Editing a nanobody against a Bacillota RloB domain protein

The surface covered in this study combines a strand near the N terminus of the target, an RloB domain-containing protein from Bacillota, with a helix near its C terminus. The binder is a nanobody (VHH), and both chains are numbered sequentially, without an antibody numbering scheme. All structures and binding outcomes here were computed, and none was tested by experiment.

Target sequence: MTIASKTEIWHLSDYESNDEFHVQQFKRTIDNLKKASSIGKNIVYKFGYSNFTFDLWIILHKMDCNGPKTDRKQYINSINRAYNKHFLSMDDYKHYDHFKSCLEQLNIDDVKKAIERSKHIMQSNQANGYQLQRYKGYSFYRENPSLMVWEVVEKILKDCNLI

Starting nanobody: QVQLVESGGGSAQPGGSLRLSCAVSGSISSISSAGWFRQAPGKQRELVARIRKSDGRINYADSVKGRFTISRDNGWNTVYLQSNSLKPEDSAVYYCNVFQFEIEEFWIIFYWGQGTQVTVSS

Folding the sequences together gives this model.
Amino acid sequence: MTIASKTEIWHLSDYESNDEFHVQQFKRTIDNLKKASSIGKNIVYKFGYSNFTFDLWIILHKMDCNGPKTDRKQYINSINRAYNKHFLSMDDYKHYDHFKSCLEQLNIDDVKKAIERSKHIMQSNQANGYQLQRYKGYSFYRENPSLMVWEVVEKILKDCNLI
Amino acid sequence: QVQLVESGGGSAQPGGSLRLSCAVSGSISSISSAGWFRQAPGKQRELVARIRKSDGRINYADSVKGRFTISRDNGWNTVYLQSNSLKPEDSAVYYCNVFQFEIEEFWIIFYWGQGTQVTVSS
């Protein structure tokens, strides 16, 4: 007997929890995932976020990044330190070739460390009594730092027998 | 979208062989890797073999090394698992799987086939 084909789709999303406009955009993304999952097709939609932005996740590959942020620009010194670079601004860092040069420094051990650091952040949030928000079946912290993008990466590593 | 259809399952005697095929259709150029997983009743799905598209690197589960061979055609339209020296513990539903990364849209997509049963008599 053959089991029907199934598709699992992860959407990766920035979250800037200090700005109500970005909070509403984040919730709209969840609304769209919920609508898609209710269509009755054999598709499971899942969600990975990084608060405050994906820059947190990128830095965690090389070093701890435990302080809350209110603006993306606050990451430039950490990015330069983490990747031994001298970018002048976040826009400079975000140029395709410059961003790619940072990613090229990463190995599997760096990814494992990023997952470990992410889990420590989430454990700290729970220990500090932060309230896990729930919206249409998706869970997240409004406080930053917080992230769940590490979950899909961990799934990939486990599926490939790399952890 | 990518669609996967497995075939080639069935019954075998211990020490026998089966060749599993996975027909891959859709947007093949965006595939990152393809592989085979299996799931026996009451057990978690486990990786059997995987081939990475970028460099052709192959990984096998320890339990099948030396007995199973993963391969594919040049166009990635079909992925094969040659399963030799079969044992009763190889009995499971075998699933084809493809990973796809949509970089511009930040989507990670896992496609699974319907599965094909392999039964090795005890």

Each round edited the best nanobody so far, called the parent. The starting design could not be placed reliably on the target.

Round 1. W107L/I109M/F110E, all in CDR3, ranked worse. The edits removed two aromatic rings and introduced a negative charge. Neither parent nor variant had a dependable pose, so contacts could not explain the drop, and the starting design was kept.

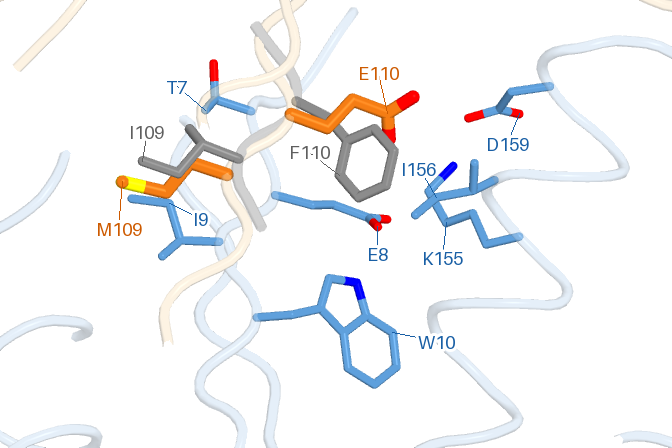
F110E/I109M near target Glu8, Ile9, Trp10 and Ile156, with old side chains gray, new ones orange and target residues blue. Only one of the repeated predictions is pictured each time, with dashes for its possible hydrogen bonds; some don't hold up in repeat predictions, and the text doesn't count them.

Round 2. N59V/F99H/I109Y was predicted to boost binding greatly and became the parent. A credible pose emerged. In CDR3, His99 lay against target Ile156 and hydrogen-bonded to Asp159, which phenylalanine's side chain cannot do, while Tyr109 rested on target Ile9. Val59 in CDR2 grazed target Cys160 and Asn161. The edits' separate contributions were unknown.

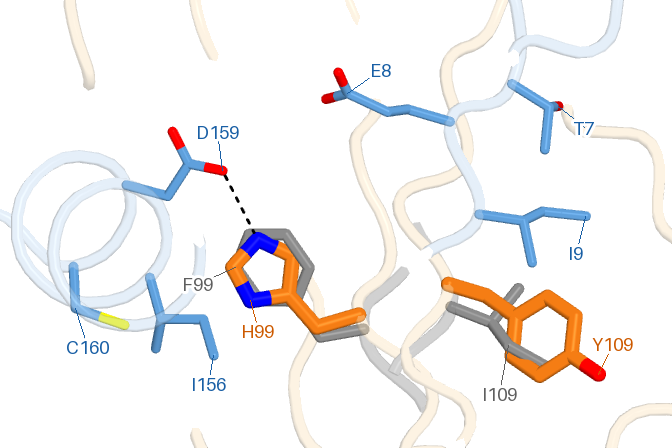
I109Y/F99H with target Ile9, Ile156 and Asp159.

Round 3. N97R/W107L, in CDR3, ranked far worse and was dropped. The parent's Trp107 had covered target Ile9, Trp10, His11, Leu33 and Tyr45, and its Asn97 had just reached target Asp159. The variant had no reliable pose. Leucine may have covered too little, or the long arginine may have crowded the interface.

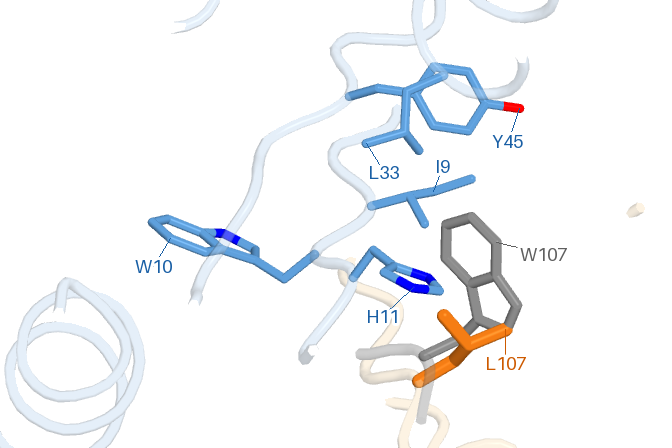
W107L with target Ile9, Trp10, His11, Leu33 and Tyr45.

Round 4. R50K/E105G was predicted to be strongly deleterious. In CDR2, Lys50 still touched target Cys160 but lacked the arginine's hydrogen bond to the Asp159 backbone. In CDR3, Gly105 gained a backbone hydrogen bond to target His11, which Glu105 had only brushed. The lost bond or glycine's flexibility may have outweighed that gain, and the parent stayed.

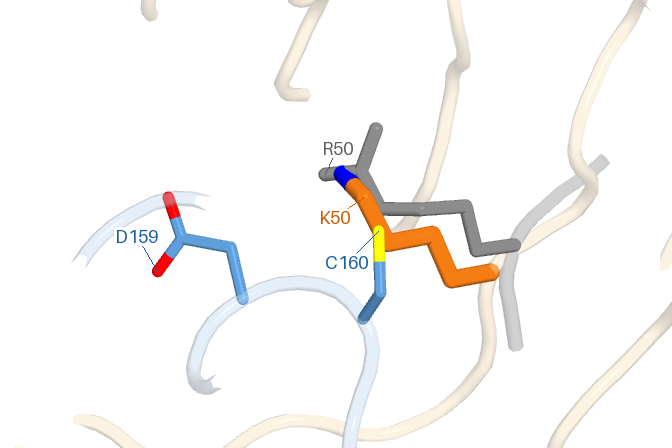
R50K beside target Asp159 and Cys160.

Round 5. The CDR3 edits H99L/W107M/F110L underperformed badly in silico and were discarded. The parent's Phe110 had paired its backbone with target Glu8 and contacted Trp10, Val152, Lys155 and Ile156, bridging strand and helix. Now the pose shifted: Leu110 paired with target Ile43, Met107 moved to Lys46, and Leu99 met Cys160 with no bond to Asp159. Together, the replaced rings had probably held the loop in register.

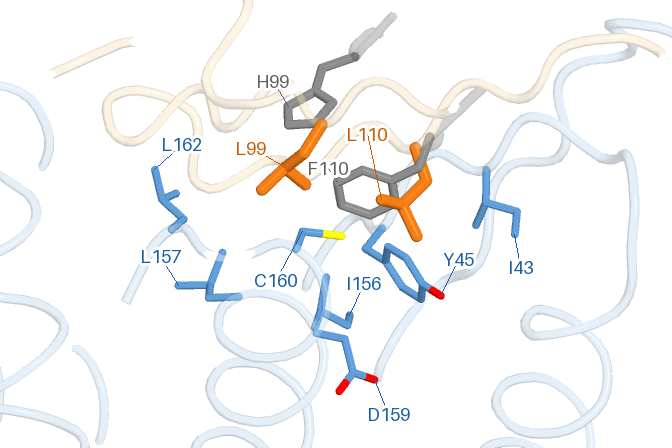
F110L/H99L with target Ile43, Tyr45, Ile156, Asp159 and Cys160.

Round 6. N97L/F101L/Y109F, also in CDR3, was predicted to diminish binding sharply and was not kept. Positions 97 and 109 retained their target neighbours, Asp159 and Ile9, but Leu101 lost the phenylalanine's hold on target Ile156, perhaps through shorter reach. The nanobody's Arg50 bond and its Trp112 contact with target Ser5 also disappeared.

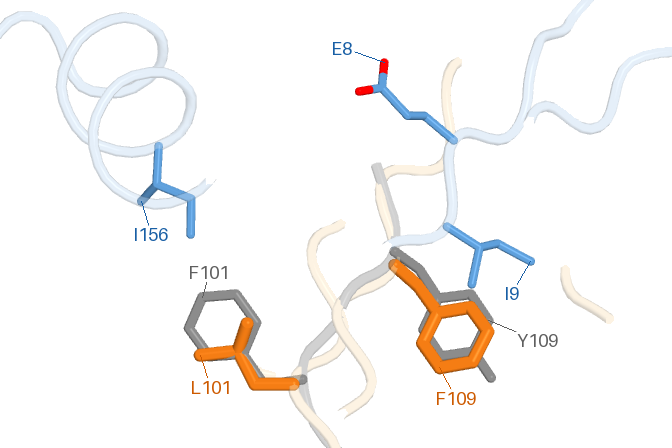
Y109F/F101L with target Glu8, Ile9 and Ile156.

Round 7. F106H/I108P/Y111L ranked far below the parent, which was retained. In the parent's CDR3, Phe106 and Ile108 had paired backbone to backbone with target Leu12 and Trp10, like an added strand, while Tyr111 lay on target Thr7. Proline has no backbone NH to donate, a plausible reason why the variant found no convincing pose.

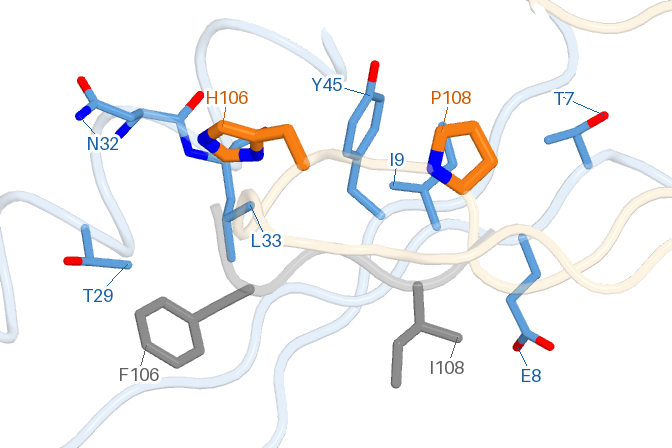
I108P/F106H laid onto the parent's pose, with target Thr7, Glu8, Ile9, Leu33 and Tyr45.

Round 8. W107E/Y111Q outperformed the parent in silico and replaced it. Glu107 covered less than tryptophan but stayed on target Ile9 and His11 and added a hydrogen bond to His11. Gln111 remained on target Thr7. Just beyond CDR3, Trp112 traded its contact with target Ser5 for backbone pairing with Lys6, and Gln114 reached target Ile3 and Ala4. The added bonds seemingly outweighed the lost packing, which included that of the nanobody's Ile108 on target Leu12.

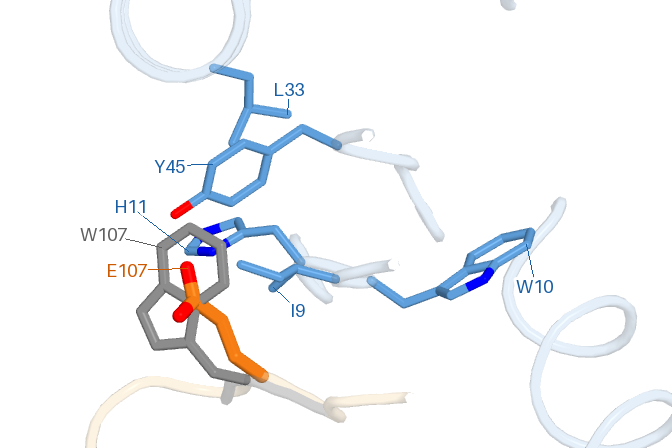
W107E with target Ile9, Trp10, His11, Leu33 and Tyr45.

Round 9. F106Y/I108V/F110N was predicted to be highly deleterious and was rejected. No trustworthy pose remained. In the parent, these CDR3 side chains had covered target Leu12, Trp10, Val152 and Ile156. A smaller valine and a polar asparagine probably filled that nonpolar surface poorly, though the tyrosine could also have contributed.

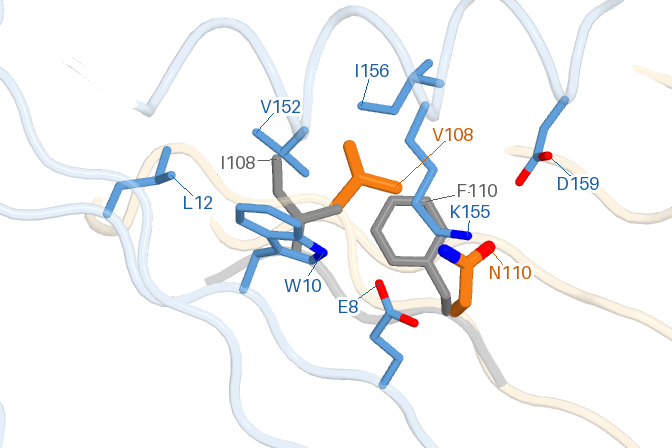
F110N/I108V laid onto the parent's pose, with target Trp10, Leu12, Val152 and Ile156.

Round 10. Q100L/E102D was predicted to be neutral, so the parent stood. Neither CDR3 position touched the target consistently before or after, which likely explained the tolerance. The nanobody's Gln114 let go of target Ala4 at no evident cost.

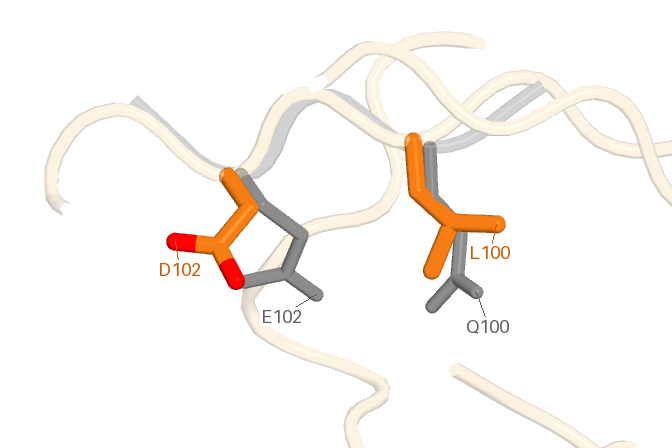
Q100L/E102D, with no target residue close enough to draw.

Round 11. H99L/F101L ranked much worse and was set aside. Leu99 still lay on target Ile156 but could not supply histidine's hydrogen bond to Asp159, and Leu101 again failed to hold Ile156. Both edits loosened CDR3's modelled grip on the helix, so either could have caused the decline.

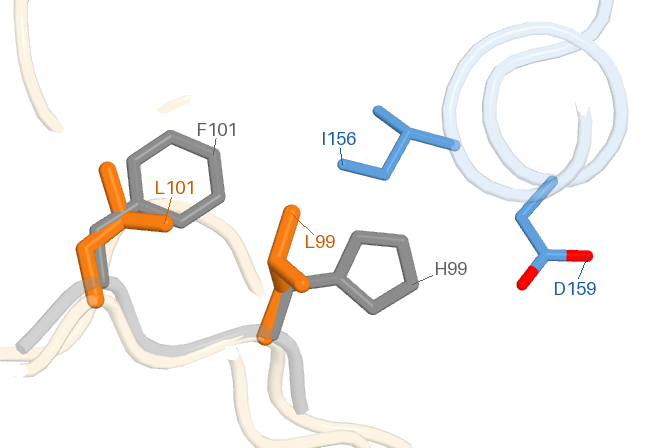
H99L/F101L with target Ile156 and Asp159.

Round 12. I108Y/F110Y was predicted to diminish binding severely, and the parent was kept. The variant could not be placed with confidence. Both original side chains had sat against target Val152 and Ile156, where a bulky ring at 108 or an extra hydroxyl at 110 may not have fitted.

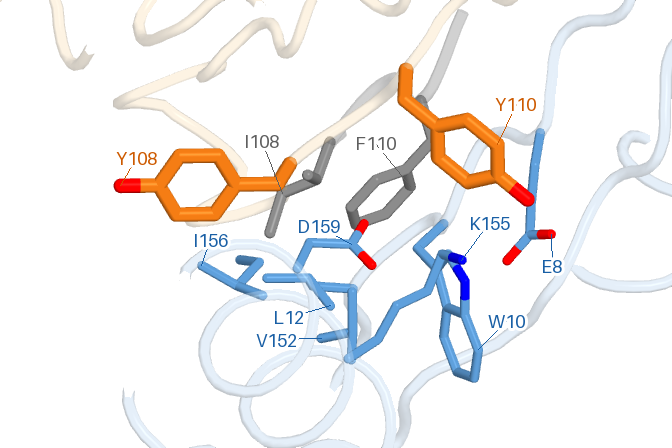
F110Y/I108Y laid onto the parent's pose, with target Trp10, Val152, Lys155 and Ile156.

Round 13. R52S/E102D/I103L ranked about level with the parent and was not adopted. Position 52 in CDR2 and positions 102 and 103 in CDR3 made no lasting target contact in either design. Even removing a positive charge seemed to matter little there.

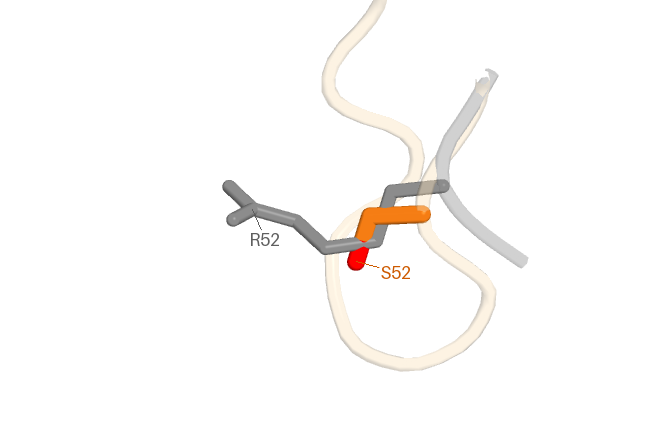
R52S, with no target residue close enough to draw.

Round 14. H99R/F110R underperformed by a wide margin in silico and was abandoned. It yielded no reliable pose. Although arginine could in principle pair with target Asp159 or Glu8, these CDR3 positions had also packed on target Ile156, and that nonpolar setting probably suited long, charged side chains poorly.

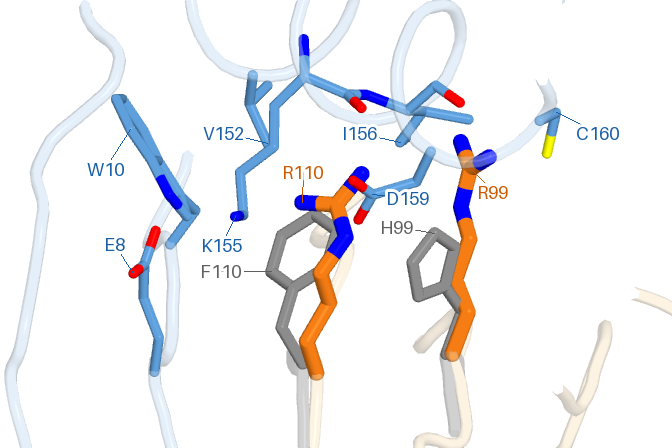
R99 and R110 from H99R/F110R, with target Glu8, Trp10, Ile156 and Asp159.

Round 15. E107A/Q111Y ranked far worse, leaving the parent in place. Ala107 only skimmed target Trp10 and His11, without glutamate's hydrogen bond. Tyr111 still lay on target Thr7, but the nanobody's Trp112 and Gln114 lost their contacts with the target's N terminus. Position 107 now offered neither broad coverage nor a polar bond, a likely part of the loss.

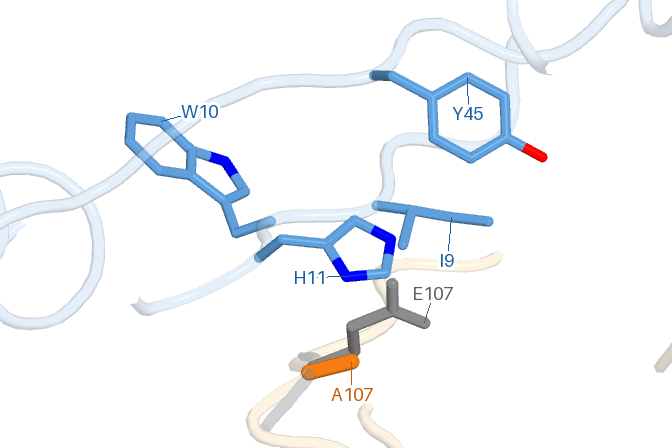
E107A with target Ile9, Trp10, His11 and Tyr45.

Round 16. A34M/Q100L was predicted to be beneficial and became the parent. Contacts did not explain the gain: neither Met34 in CDR1 nor Leu100 in CDR3 steadily touched the target. The nanobody even lost its Arg50 bond to target Asp159, suggesting that bond was dispensable here. Since Q100L had been part of a neutral pair in round 10, Met34 may have helped indirectly, but it was never tried alone.

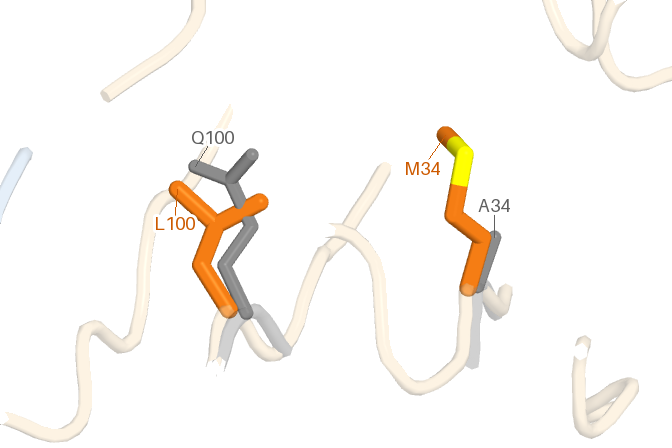
A34M/Q100L, with no target residue close enough to draw.

Round 17. N97L/Y109L, in CDR3, was predicted to diminish binding markedly and was not carried forward. Leu109 still met target Ile9, Leu97 grazed target Asp159, and the nanobody's Ile108 regained target Leu12. However, its His99 came off target Ile156. A nonpolar residue beside the aspartate or the missing ring at 109 may have unsettled the loop.

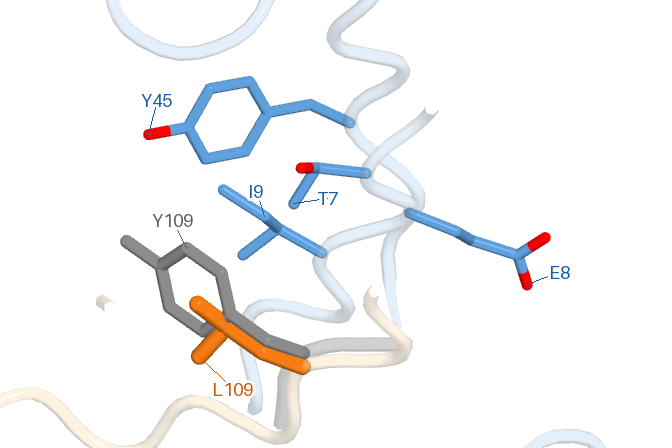
Y109L with target Thr7, Glu8, Ile9 and Tyr45.

The best design overall came from round 16 and carried A34M/N59V/F99H/Q100L/W107E/I109Y/Y111Q. It ranked far better than the start and had a confidently predicted interface.

Final nanobody: QVQLVESGGGSAQPGGSLRLSCAVSGSISSISSMGWFRQAPGKQRELVARIRKSDGRIVYADSVKGRFTISRDNGWNTVYLQSNSLKPEDSAVYYCNVHLFEIEEFEIYFQWGQGTQVTVSS

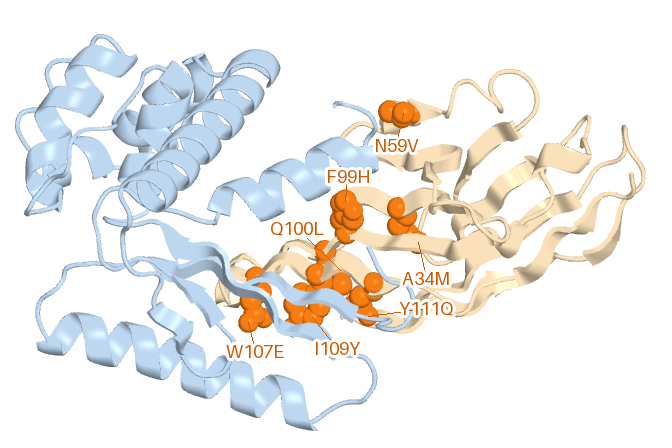
The final complex, with the target pale blue, the nanobody pale orange and side chains that differ from the start as orange spheres.

Against this target, the predictions favored a CDR3 that pairs along the strand while gripping the helix. The backbones of nanobody Phe106, Ile108, Phe110 and Trp112 bonded to target Leu12, Trp10, Glu8 and Lys6, respectively. The favored side chains were nonpolar and closely sized: Phe106 on Leu12, Ile108 on Val152 and Ile156, and Phe110 between strand and helix. Between them, the preferred set was polar Glu107 bonding to target His11, aromatic Tyr109 on Ile9, and polar Gln111 bonding to Thr7.

On the helix, the predictions favored nanobody His99, which both packs on target Ile156 and bonds to Asp159, with aromatic Phe101 alongside. Nanobody Phe37, Leu47, Arg50 and Val59 covered target Asp159 to Asn161, while positions 52, 100, 102 and 103 appeared tolerant. Changes to avoid, all inferred from combined edits, were proline in the paired strand, resizing 108, replacing Phe110, leucine or arginine at 97 or 99, leucine at 101 or 109, and alanine or aliphatic side chains at 107.